A glutamate projecting from a helix marked the centre of this site on an ArsR family DNA-binding transcriptional regulator from Actinomadura. Beside it lay a leucine, a short loop and a second helix bearing both acidic and basic side chains. The binder was a nanobody, numbered here sequentially along its chain. All structures and binding changes were predicted by computation, not observed in experiments.

Target sequence: MGEPVTSQPMPAEGPVGGAATTPAGEGCEGTPAASLGAGAHEFLKALASEQRQQMLELFAGGMELSVGAVAERLGVGQSNASQQLALLRRGGLLTSRRDGKQVLYRIDSAAIDRSLTELREYLRTCCPPAD

Starting nanobody: EVKLVESGGGLVQPGGSLRLSCAASGSTSILILMGWYRQTPGKQRDLVADILRSKLPYYGDSVKGRFTISRDNTKNTVYLQMNSLKPEDTAVYYCYGIDGKGGQYWGQGTQVTVSS

A model of the two together, with the target as the first chain:
Amino acid sequence: MGEPVTSQPMPAEGPVGGAATTPAGEGCEGTPAASLGAGAHEFLKALASEQRQQMLELFAGGMELSVGAVAERLGVGQSNASQQLALLRRGGLLTSRRDGKQVLYRIDSAAIDRSLTELREYLRTCCPPAD
Amino acid sequence: EVKLVESGGGLVQPGGSLRLSCAASGSTSILILMGWYRQTPGKQRDLVADILRSKLPYYGDSVKGRFTISRDNTKNTVYLQMNSLKPEDTAVYYCYGIDGKGGQYWGQGTQVTVSS
């Protein structure tokens, strides 16, 4: 015999005073919903731009590209390309290495896998309410 | 197995036009990048143009303004419209593509000859 779950407030006909704060819903298996970690948050912010999504496609096939090469391929200034590449690196989509006096960027597959795993785990704790 | 099949090469007079096509068969996903390289005897392949799945084109300096690349993602096909052709454009044109897993593919090449 399961104990009834504490119900949420009903839209009563007297909605008056019924706006008292209601505890947040619980997660699946009884675990409170976890917040999205900072790494996964930065990953989503980096992907939330059509320009950065297009920029990522330049690295297909394991390409390593400098800031100047990216700027040329996109038809943008070097300052803009540098800023967008930094956002992609901060979000764990790209990594960089020094090659002489220049910096080369490439896809960071391991960091992407970690971010995707973190997102999947977060979403799995966001269950629908129990009946 | 992905296979790239070119068509549309041939002989044309200076100032003329040709349209190249390249279809990818055997692919279960859209290629992230498709494009064209060209090669004259004794030289390395030079980039002519390529285009991302997002349809952002890129052109080599010698063809910018004369050639137009486009793609149809539903057919996994890339097109190269070549206008104002010059004798220097004479070469074998190779289609190439890159998939989402780092695979790189080349076509067999099609001859373009610009001559009087």

That glutamate, Glu57, shared its helix with Gln54 and Leu58. The target's loop held Ala60, Gly61 and Met63, and its second helix Glu72, Arg73 and Leu74. The nanobody engaged both helices mainly through CDR2, while Ile32 of CDR1 and Ile98 of CDR3 rested against Ala60. Each mutant was made from, and compared with, the best design so far, called the reference.

The Leu33Ile + Ser54Asn substitutions greatly reduced predicted affinity. In the reference, Leu33 of CDR1 only grazed the target's Arg73, whereas Ser54 of CDR2 hydrogen-bonded to the target's Gln54 and Glu57. The mutant could not be placed reliably. A longer amide may have fitted poorly where the small hydroxyl had been, though the mutations were not tested separately.

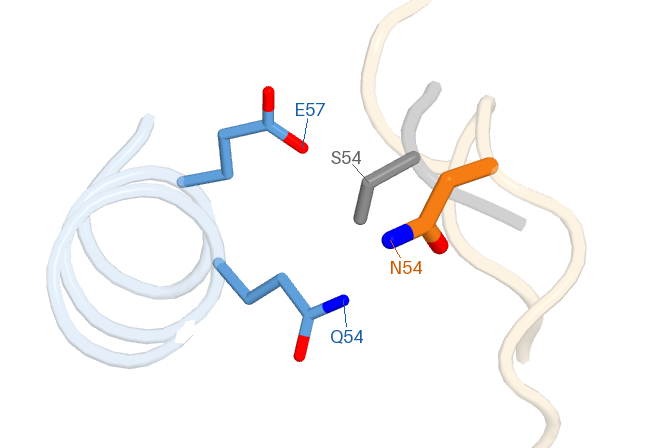
Ser54Asn near the target's Gln54 and Glu57, with the old side chain gray, the new one orange and target residues blue. Throughout, dashed lines are the polar contacts of just the one model drawn; a bond that most other predictions lack is treated as absent in the text.

Predicted binding by Leu52Thr + Arg53Tyr + Tyr58Asn + Gly103Asn trailed far behind that of the reference. In CDR2, Leu52 had leaned on the target's Glu57 and Leu58, Arg53 had formed a salt bridge with Glu57, and Tyr58 had lain against Glu72 and Arg73, hydrogen-bonding to the former. Gly103 of CDR3 had no lasting contact. No dependable complex emerged, and no single mutation could be blamed.

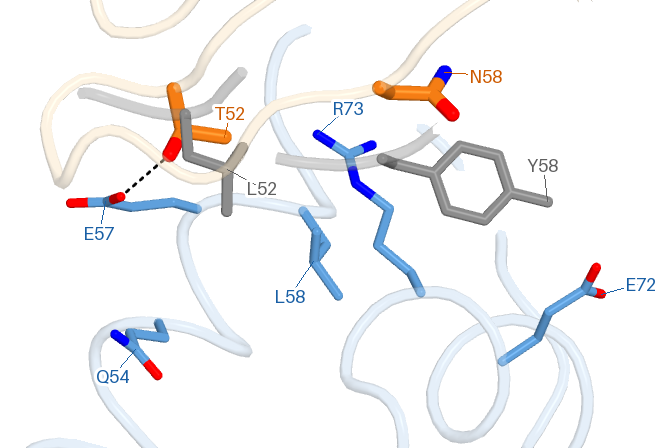
Leu52Thr and Tyr58Asn with the target's Gln54, Glu57, Leu58, Glu72 and Arg73.

With Leu52Thr + Pro57Asn, modelled binding rose. Thr52 kept contact with the target's Glu57 and added a hydrogen bond that leucine could not offer, a plausible source of the gain. Asn57 of CDR2, like the proline, merely brushed Arg73. The nanobody's Leu56 reached the target's Leu58, Ile98 reached Gly61, and framework Lys64 formed a salt bridge with Glu72, while the hydrogen bonds from Ser54 to Gln54 and from Tyr58 to Glu72 lapsed. This mutant became the reference.

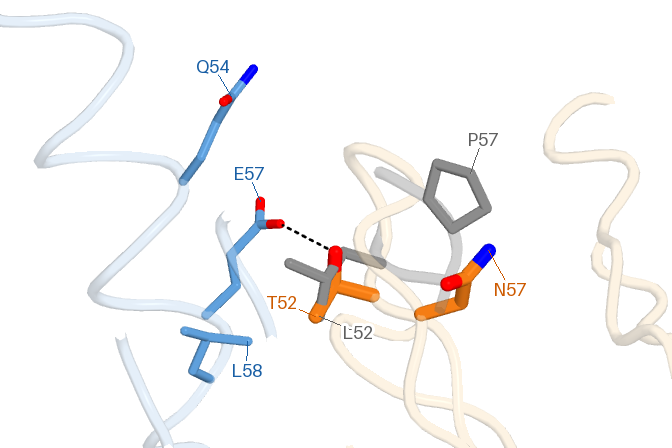
Leu52Thr and Pro57Asn with the target's Gln54, Glu57 and Leu58.

The computed verdict on Asp50Tyr + Ser54Gln was sharply reduced binding. Asp50 of CDR2 had paired with the target's Arg73, a salt bridge that a neutral ring could not reproduce, and Ser54 had held Glu57 through both side chain and backbone. Either change might explain why the mutant found no convincing position.

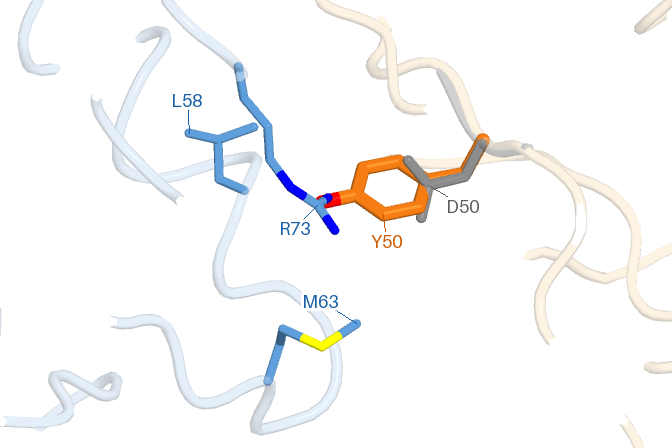
Asp50Tyr, laid onto the reference pose, with the target's Leu58, Met63 and Arg73.

Relative to the reference, Arg53Tyr + Tyr58Gly made the nanobody a poorer predicted binder. The salt bridge from position 53 to the target's Glu57 gave way to a backbone hydrogen bond, and Gly58 surrendered the ring's packing against Glu72 and Arg73. The nanobody's Gln104 also lost a hydrogen bond to the backbone of Gly61. New backbone hydrogen bonds from its Leu56 and Asn57 to Arg73 apparently did not compensate.

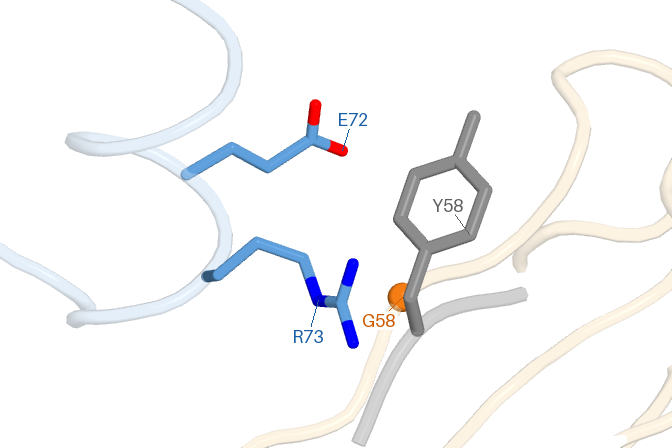
Tyr58Gly beside the target's Glu72 and Arg73.

Leu33Trp + Tyr58Gly strengthened the modelled association. Leu33 now had no persistent contact, but the larger indole reached the target's Met63, a flexible nonpolar partner well suited to an aromatic ring. Gly58 again only skimmed Glu72 and Arg73. The tyrosine was therefore dispensable in this setting, which cast suspicion on Arg53Tyr in the preceding mutant. Both mutations were carried forward.

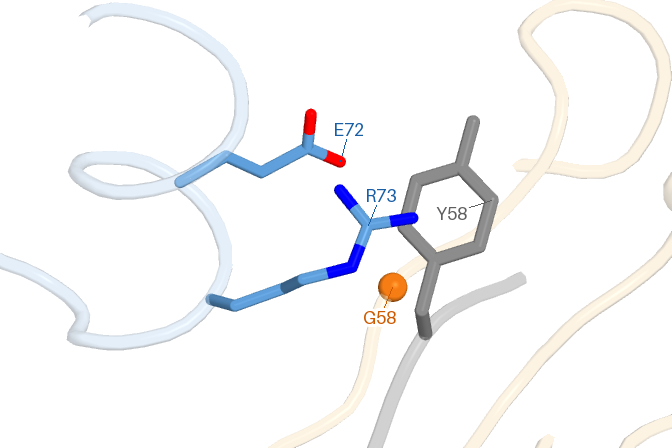
Tyr58Gly with the target's Glu72 and Arg73.

The Lys55Gly + Gln104His substitutions enhanced predicted affinity. Position 55 of CDR2 made no sustained contact with either side chain. In CDR3, His104 settled against the target's Gly61, which glutamine had only grazed, perhaps because a flat ring lies well on backbone left exposed by glycine. Trp33 extended its contacts to the target's Leu58 and Ala60, while Ile32 left Glu57. The pair entered the reference.

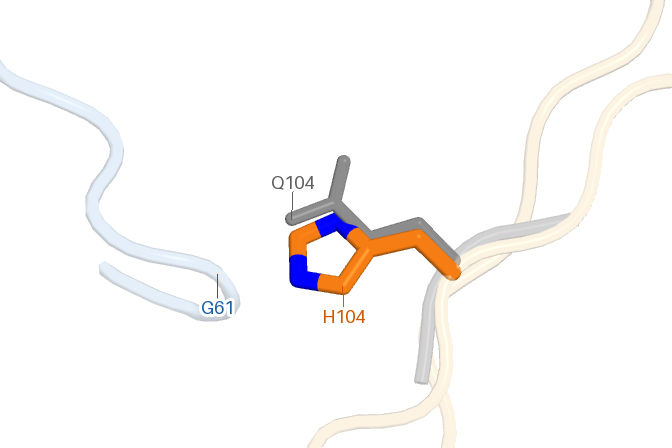
Gln104His next to the target's Gly61.

Modelled binding by Trp33Ile + Asn57Pro fell short of the reference. Tryptophan had spanned the target's Leu58, Ala60 and Met63, but isoleucine retained only Ala60, and Thr52 lost its hydrogen bond to Glu57. These losses seemed to outweigh the return of Ile32 to Glu57 and new backbone hydrogen bonds from the nanobody's Pro57 and Leu56 to Arg73.

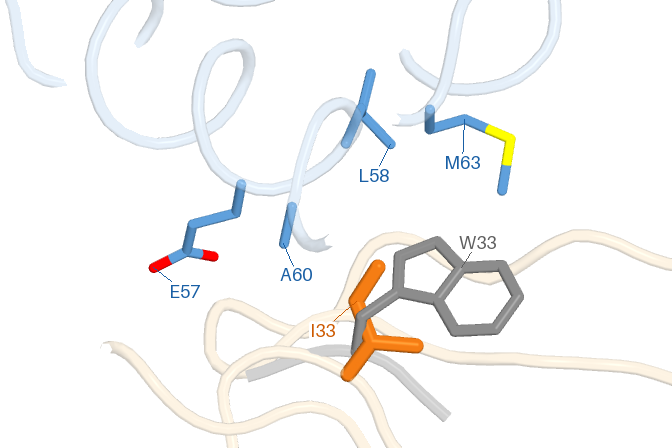
Trp33Ile with the target's Glu57, Leu58, Ala60 and Met63.

With Ile32Tyr + Leu56Ile + Tyr59Arg + Ile98Val, predicted binding dropped steeply. Ile32 and Ile98 had covered the target's loop, and Leu56 had nestled among its Gln54, Leu58 and Leu74, whereas Tyr59 of CDR2 had scarcely met Glu72 and Arg73. Reshaping several nonpolar contacts at once may have spoiled the fit, but without a trustworthy pose the cause remained open.

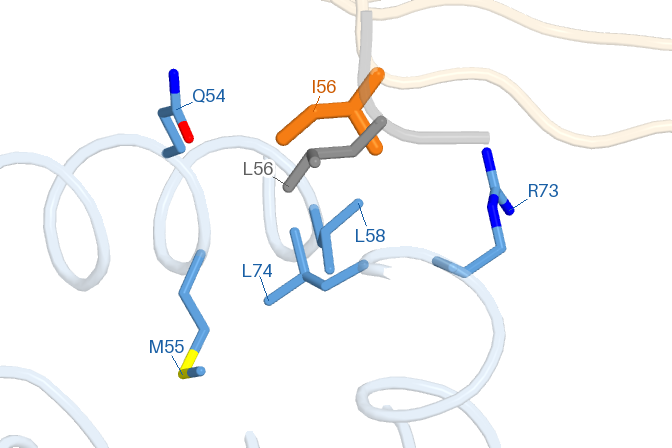
Leu56Ile among the target's Gln54, Met55, Leu58, Arg73 and Leu74.

The model's verdict on Arg53Tyr + Asn57Pro was much weaker binding. Tyr53 hardly reached the target's Glu57, and the salt bridge was gone. The nanobody's Pro57, Leu56 and Asp50 gained backbone hydrogen bonds to Arg73, which Trp33 now touched as well. Meanwhile Trp33 left the target's Met63, Thr52 left Leu58, and Ser54 left Gln54. Closer engagement of Arg73 appeared to be a poor exchange for the grip on the first helix.

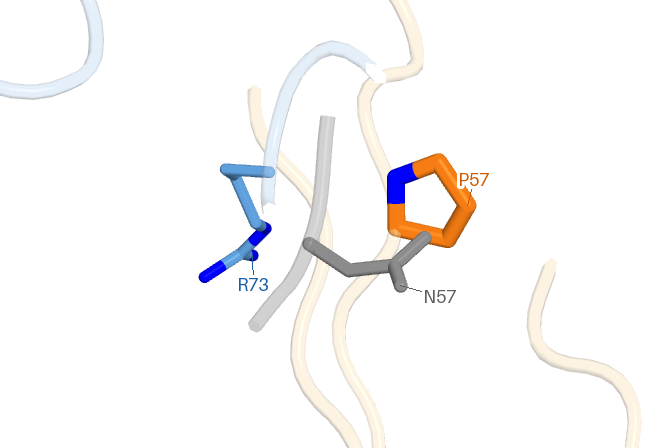
Asn57Pro beside the target's Arg73.

Trp33Arg + Ser54Leu made the nanobody a far poorer binder in the prediction. Arg33 still touched the target's Met63 and hydrogen-bonded to the backbone of Ala60, but gave up the packing against Leu58 and Ala60. Leu54, lacking a hydroxyl, kept only its contact with the target's Gln54. Both it and Thr52 ceased hydrogen-bonding to Glu57, and Ile32 shifted from Ala60 to Glu57. Depriving a carboxylate of its donors was probably costly.

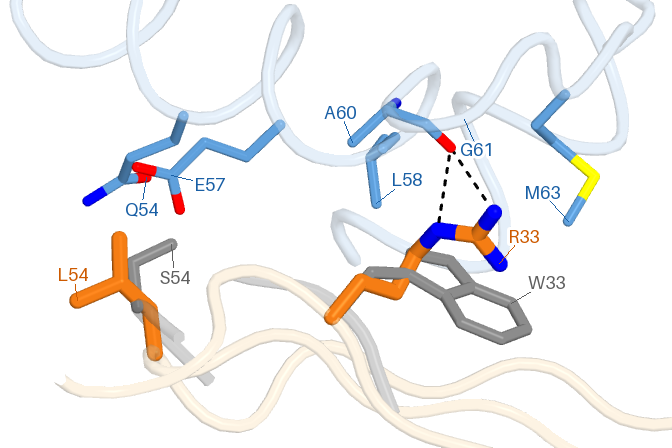
Trp33Arg and Ser54Leu with the target's Gln54, Glu57, Leu58, Ala60, Gly61 and Met63.

Asp50Glu + Thr52Gly severely weakened the computed association. Glutamate preserved the charge that had paired with the target's Arg73 but lengthened the side chain, while glycine removed the threonine's hydrogen bond to Glu57 and its packing against Glu57 and Leu58. The mutant had no reliable placement. Conserving charge was not enough here, although the lost threonine alone might have been responsible.

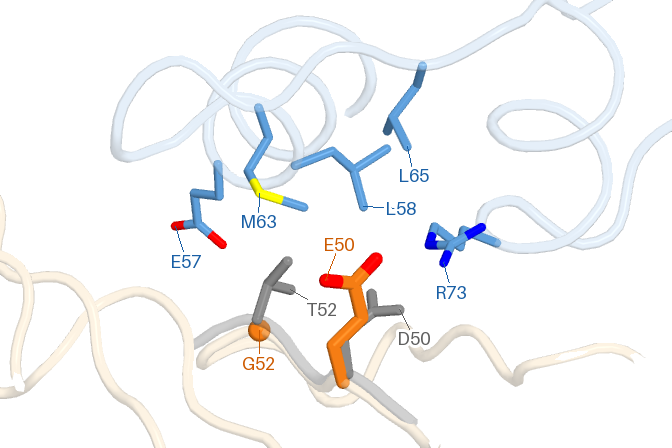
Thr52Gly and Asp50Glu, laid onto the reference pose, with the target's Glu57, Leu58, Met63, Leu65 and Arg73.

The Thr28Leu + Trp33Ile + Arg53Lys + Tyr59Val substitutions raised predicted affinity. Position 28 of CDR1 stayed clear of the target. This time Ile33 held both the target's Leu58 and Ala60, and Ile98 took over Met63. Lys53 lay against Glu57 without a salt bridge, and Val59 made a backbone hydrogen bond to Glu72, which tyrosine had only brushed. Ile32 also regained Glu57, and Leu56 added Arg73. The value of Ile33 seemed to depend on its neighbours, and no one mutation could be credited. All four were retained.

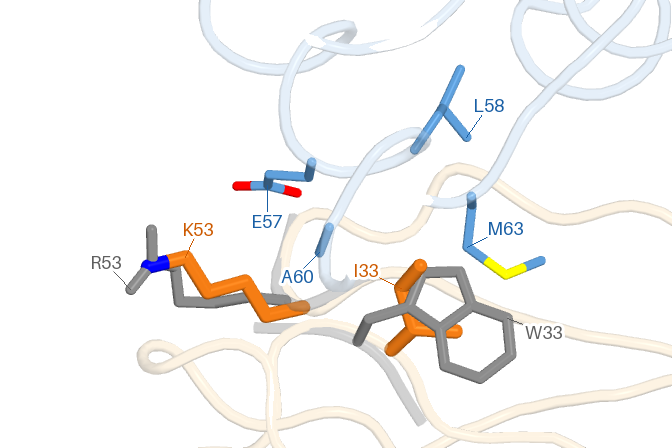
Trp33Ile and Arg53Lys with the target's Glu57, Leu58, Ala60 and Met63.

Computed binding by Asp50Ala + Leu56Ile lagged far behind the reference. Alanine could not form the salt bridge to the target's Arg73. Isoleucine, which branches nearer the backbone than leucine, may have fitted badly among the target's Gln54, Leu58, Arg73 and Leu74. No credible complex was obtained to distinguish these explanations.

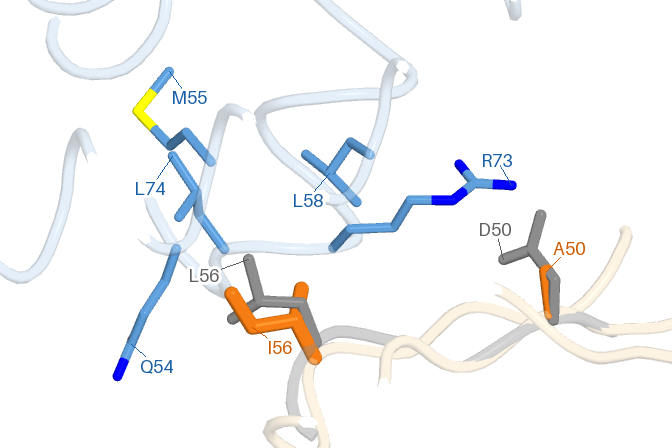
Leu56Ile and Asp50Ala, laid onto the reference pose, with the target's Gln54, Met55, Leu58, Arg73 and Leu74.

With Leu56Asn + Gly58Asn, modelled binding fell sharply. Asn56 replaced the leucine's broad packing with hydrogen bonds to the target's Arg73, and Asn58 came to rest on the same arginine, which glycine had only skimmed. Ile33 and Thr52 both lost the target's Leu58, and Val59 lost its hydrogen bond to Glu72. A polar amide was presumably a poor cover for the patch formed by Leu58 and Leu74.

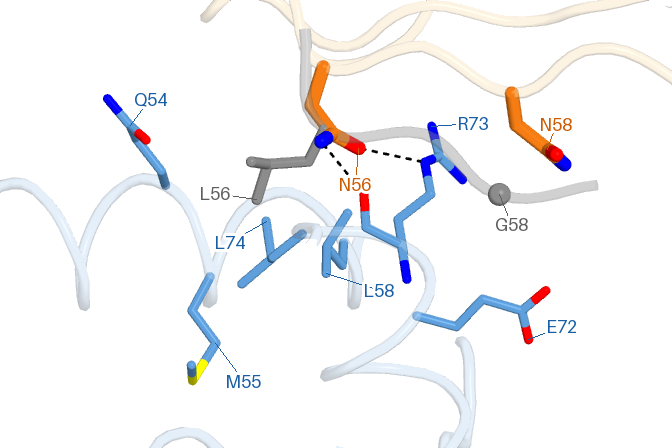
Leu56Asn and Gly58Asn with the target's Gln54, Met55, Leu58, Glu72, Arg73 and Leu74.

The predicted verdict on Ser54Lys + Gly58Lys was greatly diminished binding. Ser54 had touched the target's Gln54 and hydrogen-bonded to Glu57, while Gly58 had sat at the fringe of Glu72 and Arg73. Although each lysine had a glutamate nearby, no dependable pose resulted. Crowding at position 54 or repulsion from Arg73 may have overridden the attraction.

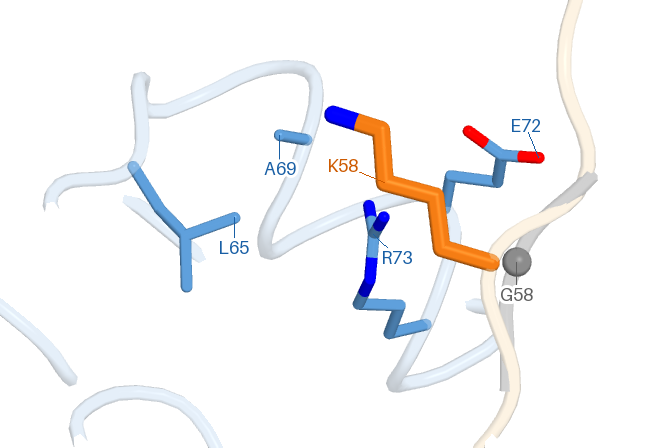
Gly58Lys, laid onto the reference pose, with the target's Leu65, Ala69, Glu72 and Arg73.

The best design overall carried Thr28Leu + Leu33Ile + Leu52Thr + Arg53Lys + Lys55Gly + Pro57Asn + Tyr58Gly + Tyr59Val + Gln104His. It was predicted to bind far better than the starting nanobody, and its interface was modelled with confidence.

Final nanobody: EVKLVESGGGLVQPGGSLRLSCAASGSLSILIIMGWYRQTPGKQRDLVADITKSGLNGVGDSVKGRFTISRDNTKNTVYLQMNSLKPEDTAVYYCYGIDGKGGHYWGQGTQVTVSS

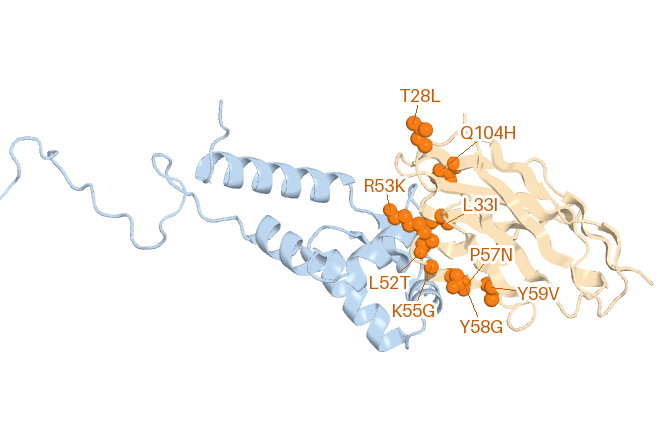
The whole final complex, with the target pale blue, the nanobody pale orange and side chains that differ from the start as orange spheres.

The predictions favored a binder that met the target's Glu57 with small hydroxyl side chains, Thr52 and Ser54, and with arginine or lysine at position 53. They favored Asp50 opposite Arg73 and Leu56 on the patch between the helices, with Lys64 and the backbone of Val59 holding Glu72. Along the target's Leu58 and adjoining loop, they favored nonpolar cover from Ile32, Ile98 and isoleucine or tryptophan at position 33, with His104 against Gly61. Position 58 of the binder needed no side chain.

The predictions disfavored every mutant that replaced Asp50, Ser54 or Leu56, even conservatively, that put tyrosine at position 53, or that restored proline at 57. Each such change came with others, so these were recurring patterns rather than isolated effects. Extra hydrogen bonds to Arg73 never made up for a loosened hold on the target's Glu57 and Leu58.